Q: An exposed tryptophan sits just before the active-site cysteines of bacterial thioredoxin, the target of this 90-residue minibinder. How does the binder meet it?

Target: MKMVKYVESIDEFKEYVGSGKVVMDFYAEWCGPCKMLTPVLEEVSKKLEGQVRIVKCDIDKFPEIASAFKVMSVPTLIYFQDGKAITAMSGYMPEPQLLNWISEAQKKAA

Starting binder: ELPEEVEFRLRLNGNQALIRVKDEDGRVLLLIMVELVEEGGRRRPRFYTKDYAGRDIRVKASYDIERERLKVEINDEEVARRLREQMRQQ

Predicted starting complex, target first:
Amino acid sequence: MKMVKYVESIDEFKEYVGSGKVVMDFYAEWCGPCKMLTPVLEEVSKKLEGQVRIVKCDIDKFPEIASAFKVMSVPTLIYFQDGKAITAMSGYMPEPQLLNWISEAQKKAA
Amino acid sequence: ELPEEVEFRLRLNGNQALIRVKDEDGRVLLLIMVELVEEGGRRRPRFYTKDYAGRDIRVKASYDIERERLKVEINDEEVARRLREQMRQQ
């Protein structure tokens, strides 16, 4: 139901990325492709329930977080595993491609 | 009173770039977004800015697509100085 989570504080961001497998979607309210990506993320979150958590971070609300991770465009997805940023991608992609990207990201973390 | 002018080379990440102007403590003062959009088969720059300093920072921007140069006029001396310094370090 509420499969995709939204970062609401810096501490919450740290908790989300600090352990486990997480895809962080850096987005902005003014970003059209970000809006198109949201339903894709919802579907992927359902398929990966219990395996990979999908979380969203508003770069306007958390500019220092976005700066720290060198987010240079939106949307930008960063895959985190066990507190480490493993790989990133920018731009919209449909669900099959996103699932493949996550699979490849998990292989890089292994 | 007169806007400070800053001009530098800016390569886009795909069709977009985000520039964060930070103070000496790393706090973000201003976000500048540059985006190329297609209208009628032509690419045009589009801009978004957000003032985090609470000083009514206004930005007037233009982007030269072929030369990959951004020119901004900023009504805040600190932000303009910081942007200038940040871009020289890259």

A: The target's Trp30 lies against binder residues Leu18, Met33 and Tyr48. The site also takes in the target's loop from Val71 to Val74, its Asp60, and a helix bearing Pro63, Glu64, Ala66 and Ser67. Every structure and outcome here is computed, and none comes from a binding experiment.

Q: Each mutant is compared with the parent sequence, the best design so far. What does R27K do?

A: It is predicted to be harmless, and the parent stays. In this binder loop, arginine and lysine both only graze the target's Glu64, so little changes.

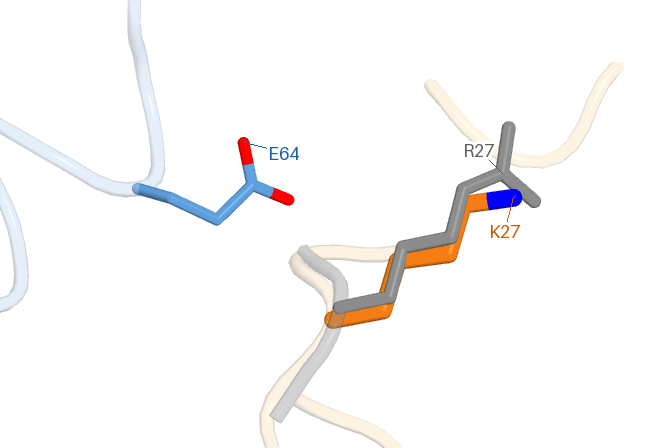
R27K beside the target's Glu64, with the old side chain gray, the new one orange and target residues blue. Each close-up shows one of several predicted models, with close polar atoms joined by dashes; the discussion ignores those that don't recur across predictions.

Q: What about Q16L, in the binder's second strand?

A: Computed binding goes down sharply, so Gln16 stays. It rests against the target's Ser73 and hydrogen-bonds to the backbone of Val74. Leucine cannot make that bond, which may be the cause, but the mutant's placement is too uncertain to describe its contacts.

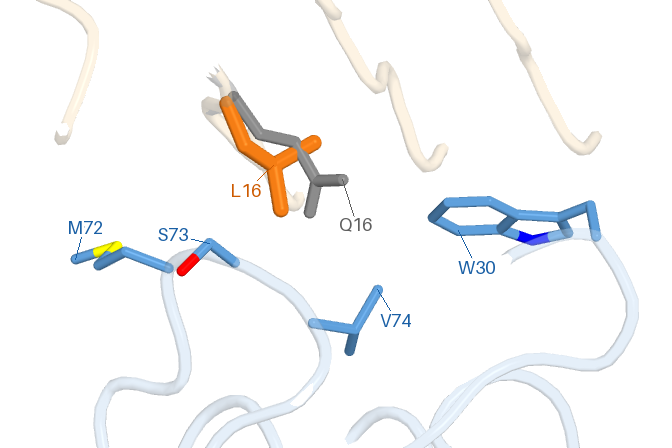
Q16L laid onto the parent's pose, with target residues Trp30, Met72, Ser73 and Val74.

Q: And A17I, next door?

A: This mutant is predicted to bind more tightly and becomes the parent sequence. The binder's Ala17 hardly reaches the target's Met72, whereas isoleucine settles against it. The larger hydrophobic side chain probably helps by covering more of the methionine.

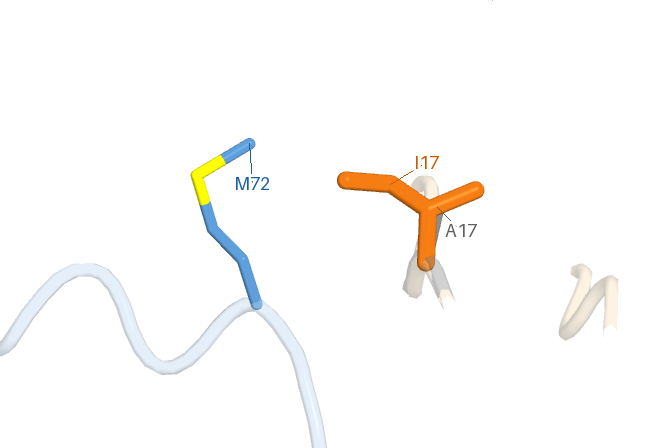
A17I with the target's Met72.

Q: How does L18Q fare?

A: Predicted affinity is lower, and Leu18 is kept. The leucine touches the target's Trp30, Val71, Met72 and Ser73, and forms a backbone-to-backbone hydrogen bond with Met72. Glutamine preserves that bond but loses Trp30 and Val71, suggesting that a polar amide suits this greasy patch poorly.

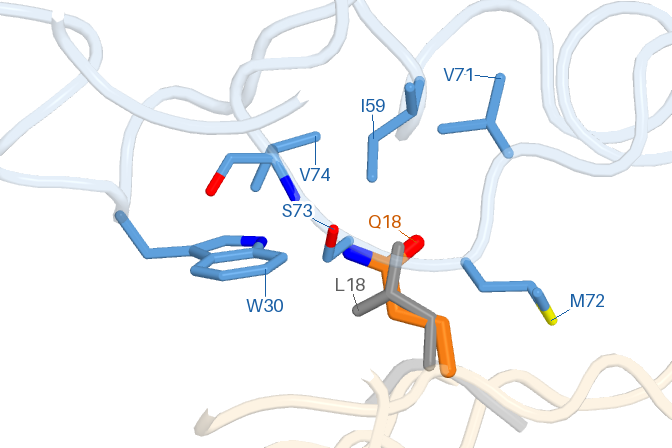
L18Q among target residues Trp30, Ile59 and Val71 to Val74.

Q: What happens with Y48T, in the fourth strand?

A: It comes out far behind in the prediction and is dropped. The binder's Tyr48 spans the target's Trp30 and Asp60, hydrogen-bonding to the aspartate, while threonine reaches only Trp30. The binder's Leu31 and Lys50 now meet the tryptophan, but Leu18 leaves it, and Tyr52 loses its bond to the Asp60 backbone. A small polar residue here seems to unsettle its neighbors.

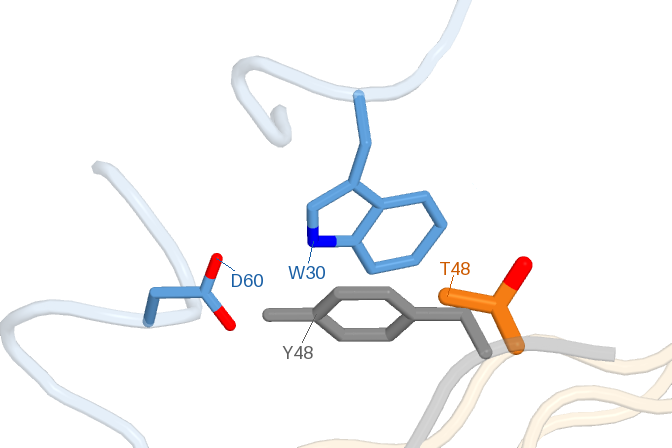
Y48T with the target's Trp30 and Asp60.

Q: And Y52L, in a binder loop?

A: The substitution is predicted to be very harmful, so the parent stands. Tyr52 lies against the target's Asp60 and Pro63 and hydrogen-bonds to both the backbone and side chain of Asp60. Leucine has no hydroxyl to offer, but the model cannot place this mutant reliably, leaving the cause open.

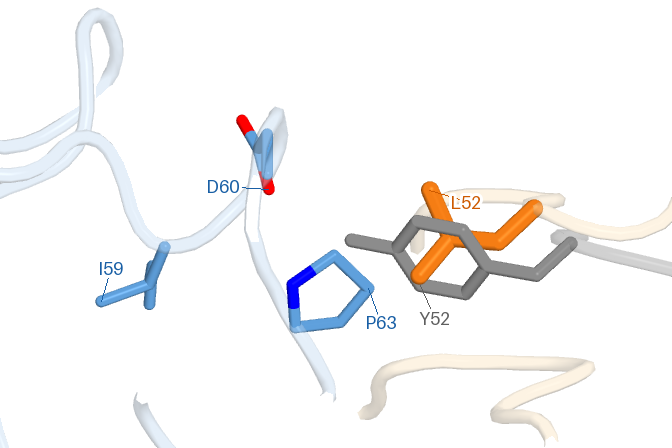
Y52L near target residues Ile59, Asp60 and Pro63.

Q: K22E reverses a charge. What follows?

A: Predicted affinity is about the same, and Lys22 remains. Either residue hydrogen-bonds to the target's Ser67, whose hydroxyl can donate or accept. The binder's Tyr48 loses its packing against Asp60, at no evident cost.

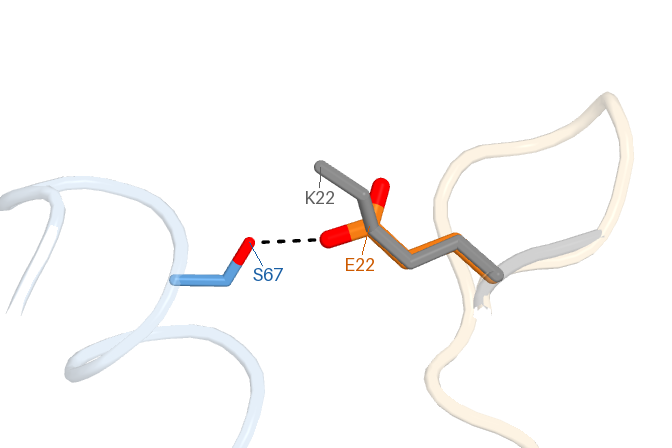
K22E with the target's Ser67.

Q: What does Y48N do?

A: The mutant is predicted to bind much more weakly and is set aside. Asparagine only brushes the target's Trp30 and gives up the tyrosine's contacts with Asp60, while the binder's Tyr52 also loses a hydrogen bond to that aspartate. As with threonine, a small polar side chain probably covers the tryptophan too poorly.

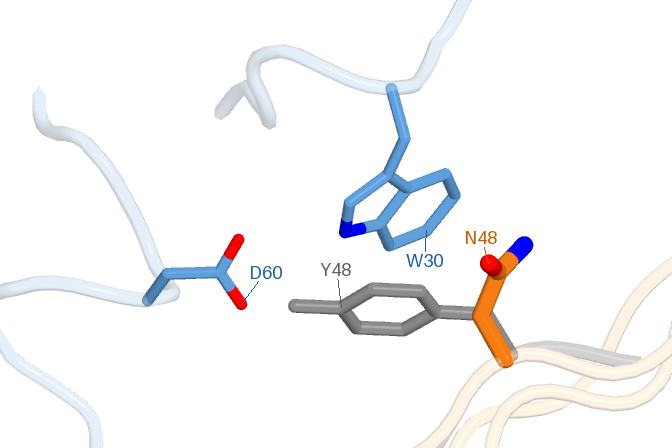
Y48N with the target's Trp30 and Asp60.

Q: What about R20F, back in the second strand?

A: Computed binding goes up, and the parent sequence now carries both A17I and R20F. The binder's Arg20 lies along the target's Ala66 and Ser67 and hydrogen-bonds to the Val71 backbone. Phenylalanine gives up that bond but keeps the packing and adds Pro63. Elsewhere, binder Asn13 gains contact with Met72 and binder Leu18 with Ile59, though Tyr52 loses a hydrogen bond to Asp60. A flat ring plausibly suits the nonpolar proline and alanine of this helix.

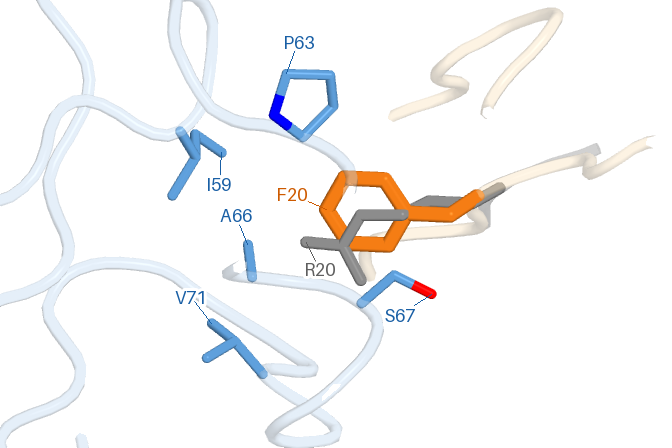
R20F with target residues Ile59, Pro63, Ala66, Ser67 and Val71.

Q: And F20Q at the same position?

A: Predicted affinity is much lower, so Phe20 stays. Glutamine hydrogen-bonds to the target's backbone at Pro63 and Ser67, but of the ring's packing only that against Ser67 survives. The binder's Tyr52 regains its bond to Asp60, while Asn13 leaves Met72. The added hydrogen bonds apparently cannot replace the ring's coverage.

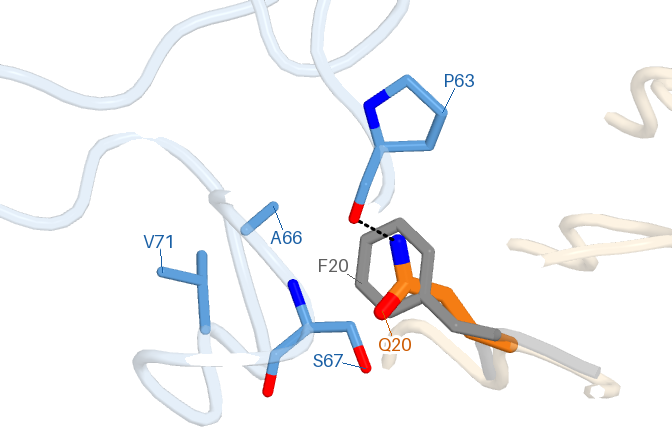
F20Q with target residues Pro63, Ala66, Ser67 and Val71.

Q: How does F20K compare?

A: It falls far behind the parent in the prediction and is not kept. Lysine behaves like the original arginine, touching the target's Ala66 and Ser67 and bonding to the Val71 backbone. It misses Pro63, and the binder's Asn13 again leaves Met72. A flexible, charged chain seems a poor stand-in for a ring.

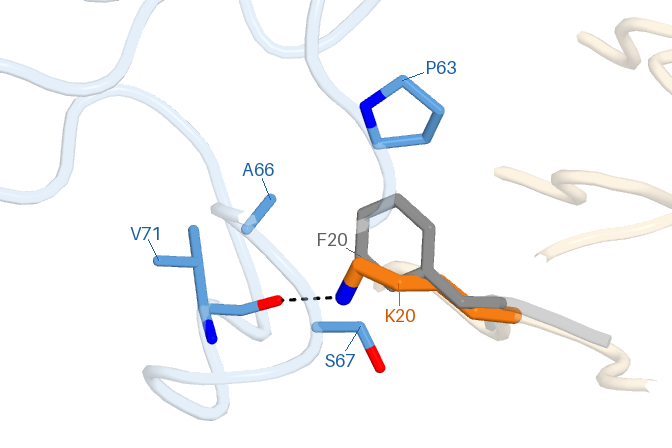
F20K with target residues Pro63, Ala66, Ser67 and Val71.

Q: What about F20Y?

A: Computed binding holds about level, and Phe20 remains. Tyrosine keeps the target's Ala66 and Ser67, trades Pro63 for Val71, and hydrogen-bonds to the Val71 backbone. Since it matches phenylalanine without Pro63, the aromatic ring itself probably matters more than that particular contact.

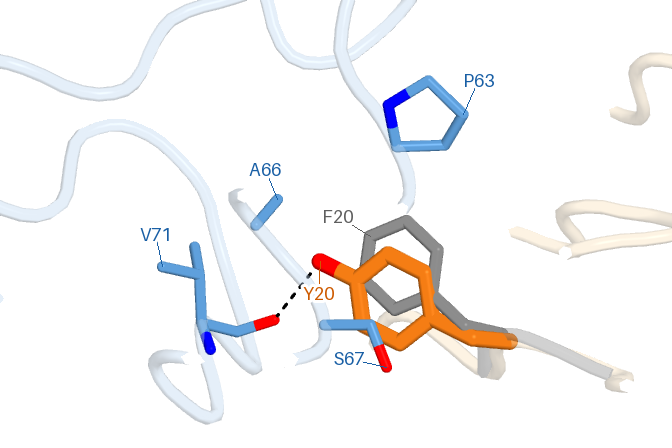
F20Y with target residues Pro63, Ala66, Ser67 and Val71.

Q: What does K50R do in the fourth strand?

A: It is predicted to be harmless, with no gain that would replace the parent. The binder's Lys50 rests against the target's Asp60, and arginine adds a salt bridge. Competition from water may offset what that charge pair offers.

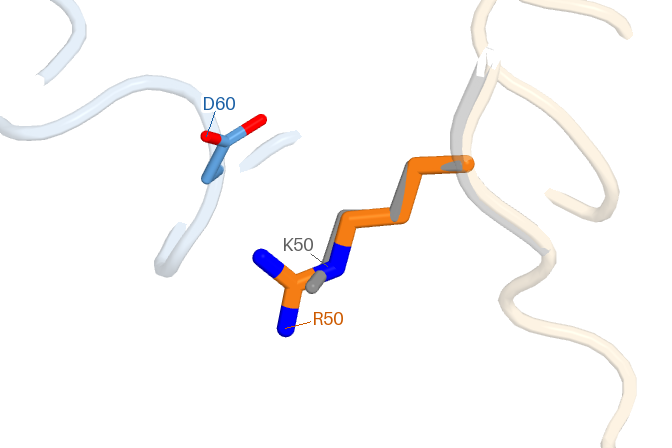
K50R with the target's Asp60.

Q: And Y48R?

A: The mutant comes out about even in the prediction, so Tyr48 stays. Arginine lies against the target's Trp30 but lacks the tyrosine's contacts with Asp60, which therefore look dispensable in this parent. Its long side chain may cover the tryptophan better than threonine or asparagine, although those mutants predate Phe20.

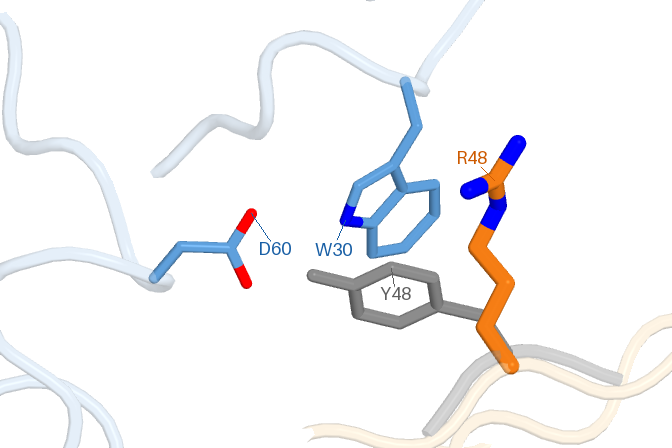
Y48R with the target's Trp30 and Asp60.

Q: How about Y52N?

A: Predicted affinity hardly moves, and the parent is unchanged. Asparagine only skims the target's Asp60 and Pro63, losing the tyrosine's packing and its bond to the Asp60 backbone. The contacts do not explain why this is tolerated when leucine, in an earlier parent, is not.

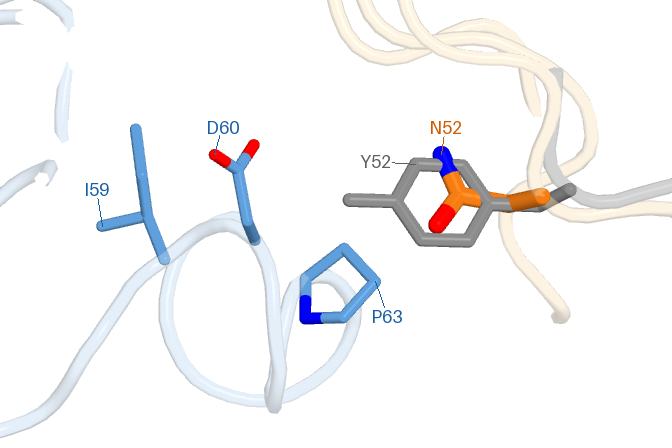
Y52N near target residues Ile59, Asp60 and Pro63.

Q: And Y48L?

A: Computed binding goes neither up nor down appreciably, and Tyr48 is retained. Leucine stays against the target's Trp30 but leaves Asp60, which gains a salt bridge from binder Lys50. Binder Tyr52 shifts its hydrogen bond from that aspartate's backbone to its side chain, and Leu18 loses Trp30 and Ile59. Enough nonpolar surface against the tryptophan seems to suffice at position 48, even without a ring.

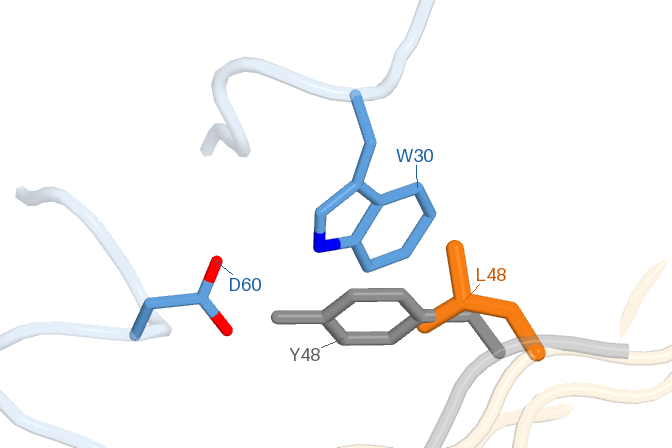
Y48L with the target's Trp30 and Asp60.

Q: Which design is best overall?

A: The one carrying A17I and R20F. It is predicted to bind much more tightly than the starting design, and its modelled interface is confident.

Final binder: ELPEEVEFRLRLNGNQILIFVKDEDGRVLLLIMVELVEEGGRRRPRFYTKDYAGRDIRVKASYDIERERLKVEINDEEVARRLREQMRQQ

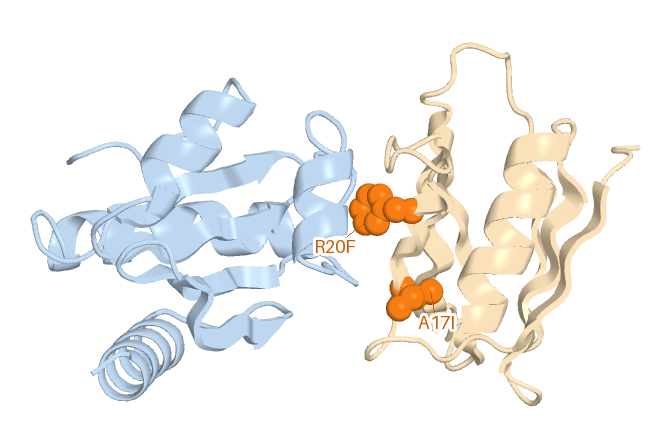
The final complex, with the target pale blue, the binder pale orange and the side chains changed from the start as orange spheres.

Q: What does this target want from a binder?

A: The predictions favor an interface built on the binder's second strand. Gln16 hydrogen-bonds to the target's Val74 backbone, and Ile17 supplies hydrophobic bulk against Met72. Leu18 pairs with the Met72 backbone while its side chain sits among Trp30, Ile59 and Val71. Position 20 does best with an aromatic ring, phenylalanine or tyrosine, against the helix at Ala66 and Ser67.

Binder position 48 appears to need a sizeable side chain against the target's Trp30, with tyrosine, leucine and arginine all serving. The substitutions at binder positions 22, 27 and 50 make little difference, and position 52 accepts tyrosine or asparagine.

The predictions argue against glutamine at 18, glutamine or charged chains at 20, and small polar residues at 48. They also disfavor leucine at 16 and 52, though those mutants have uncertain structures. Overall, they reward covering the target's nonpolar surface more than adding hydrogen bonds or salt bridges.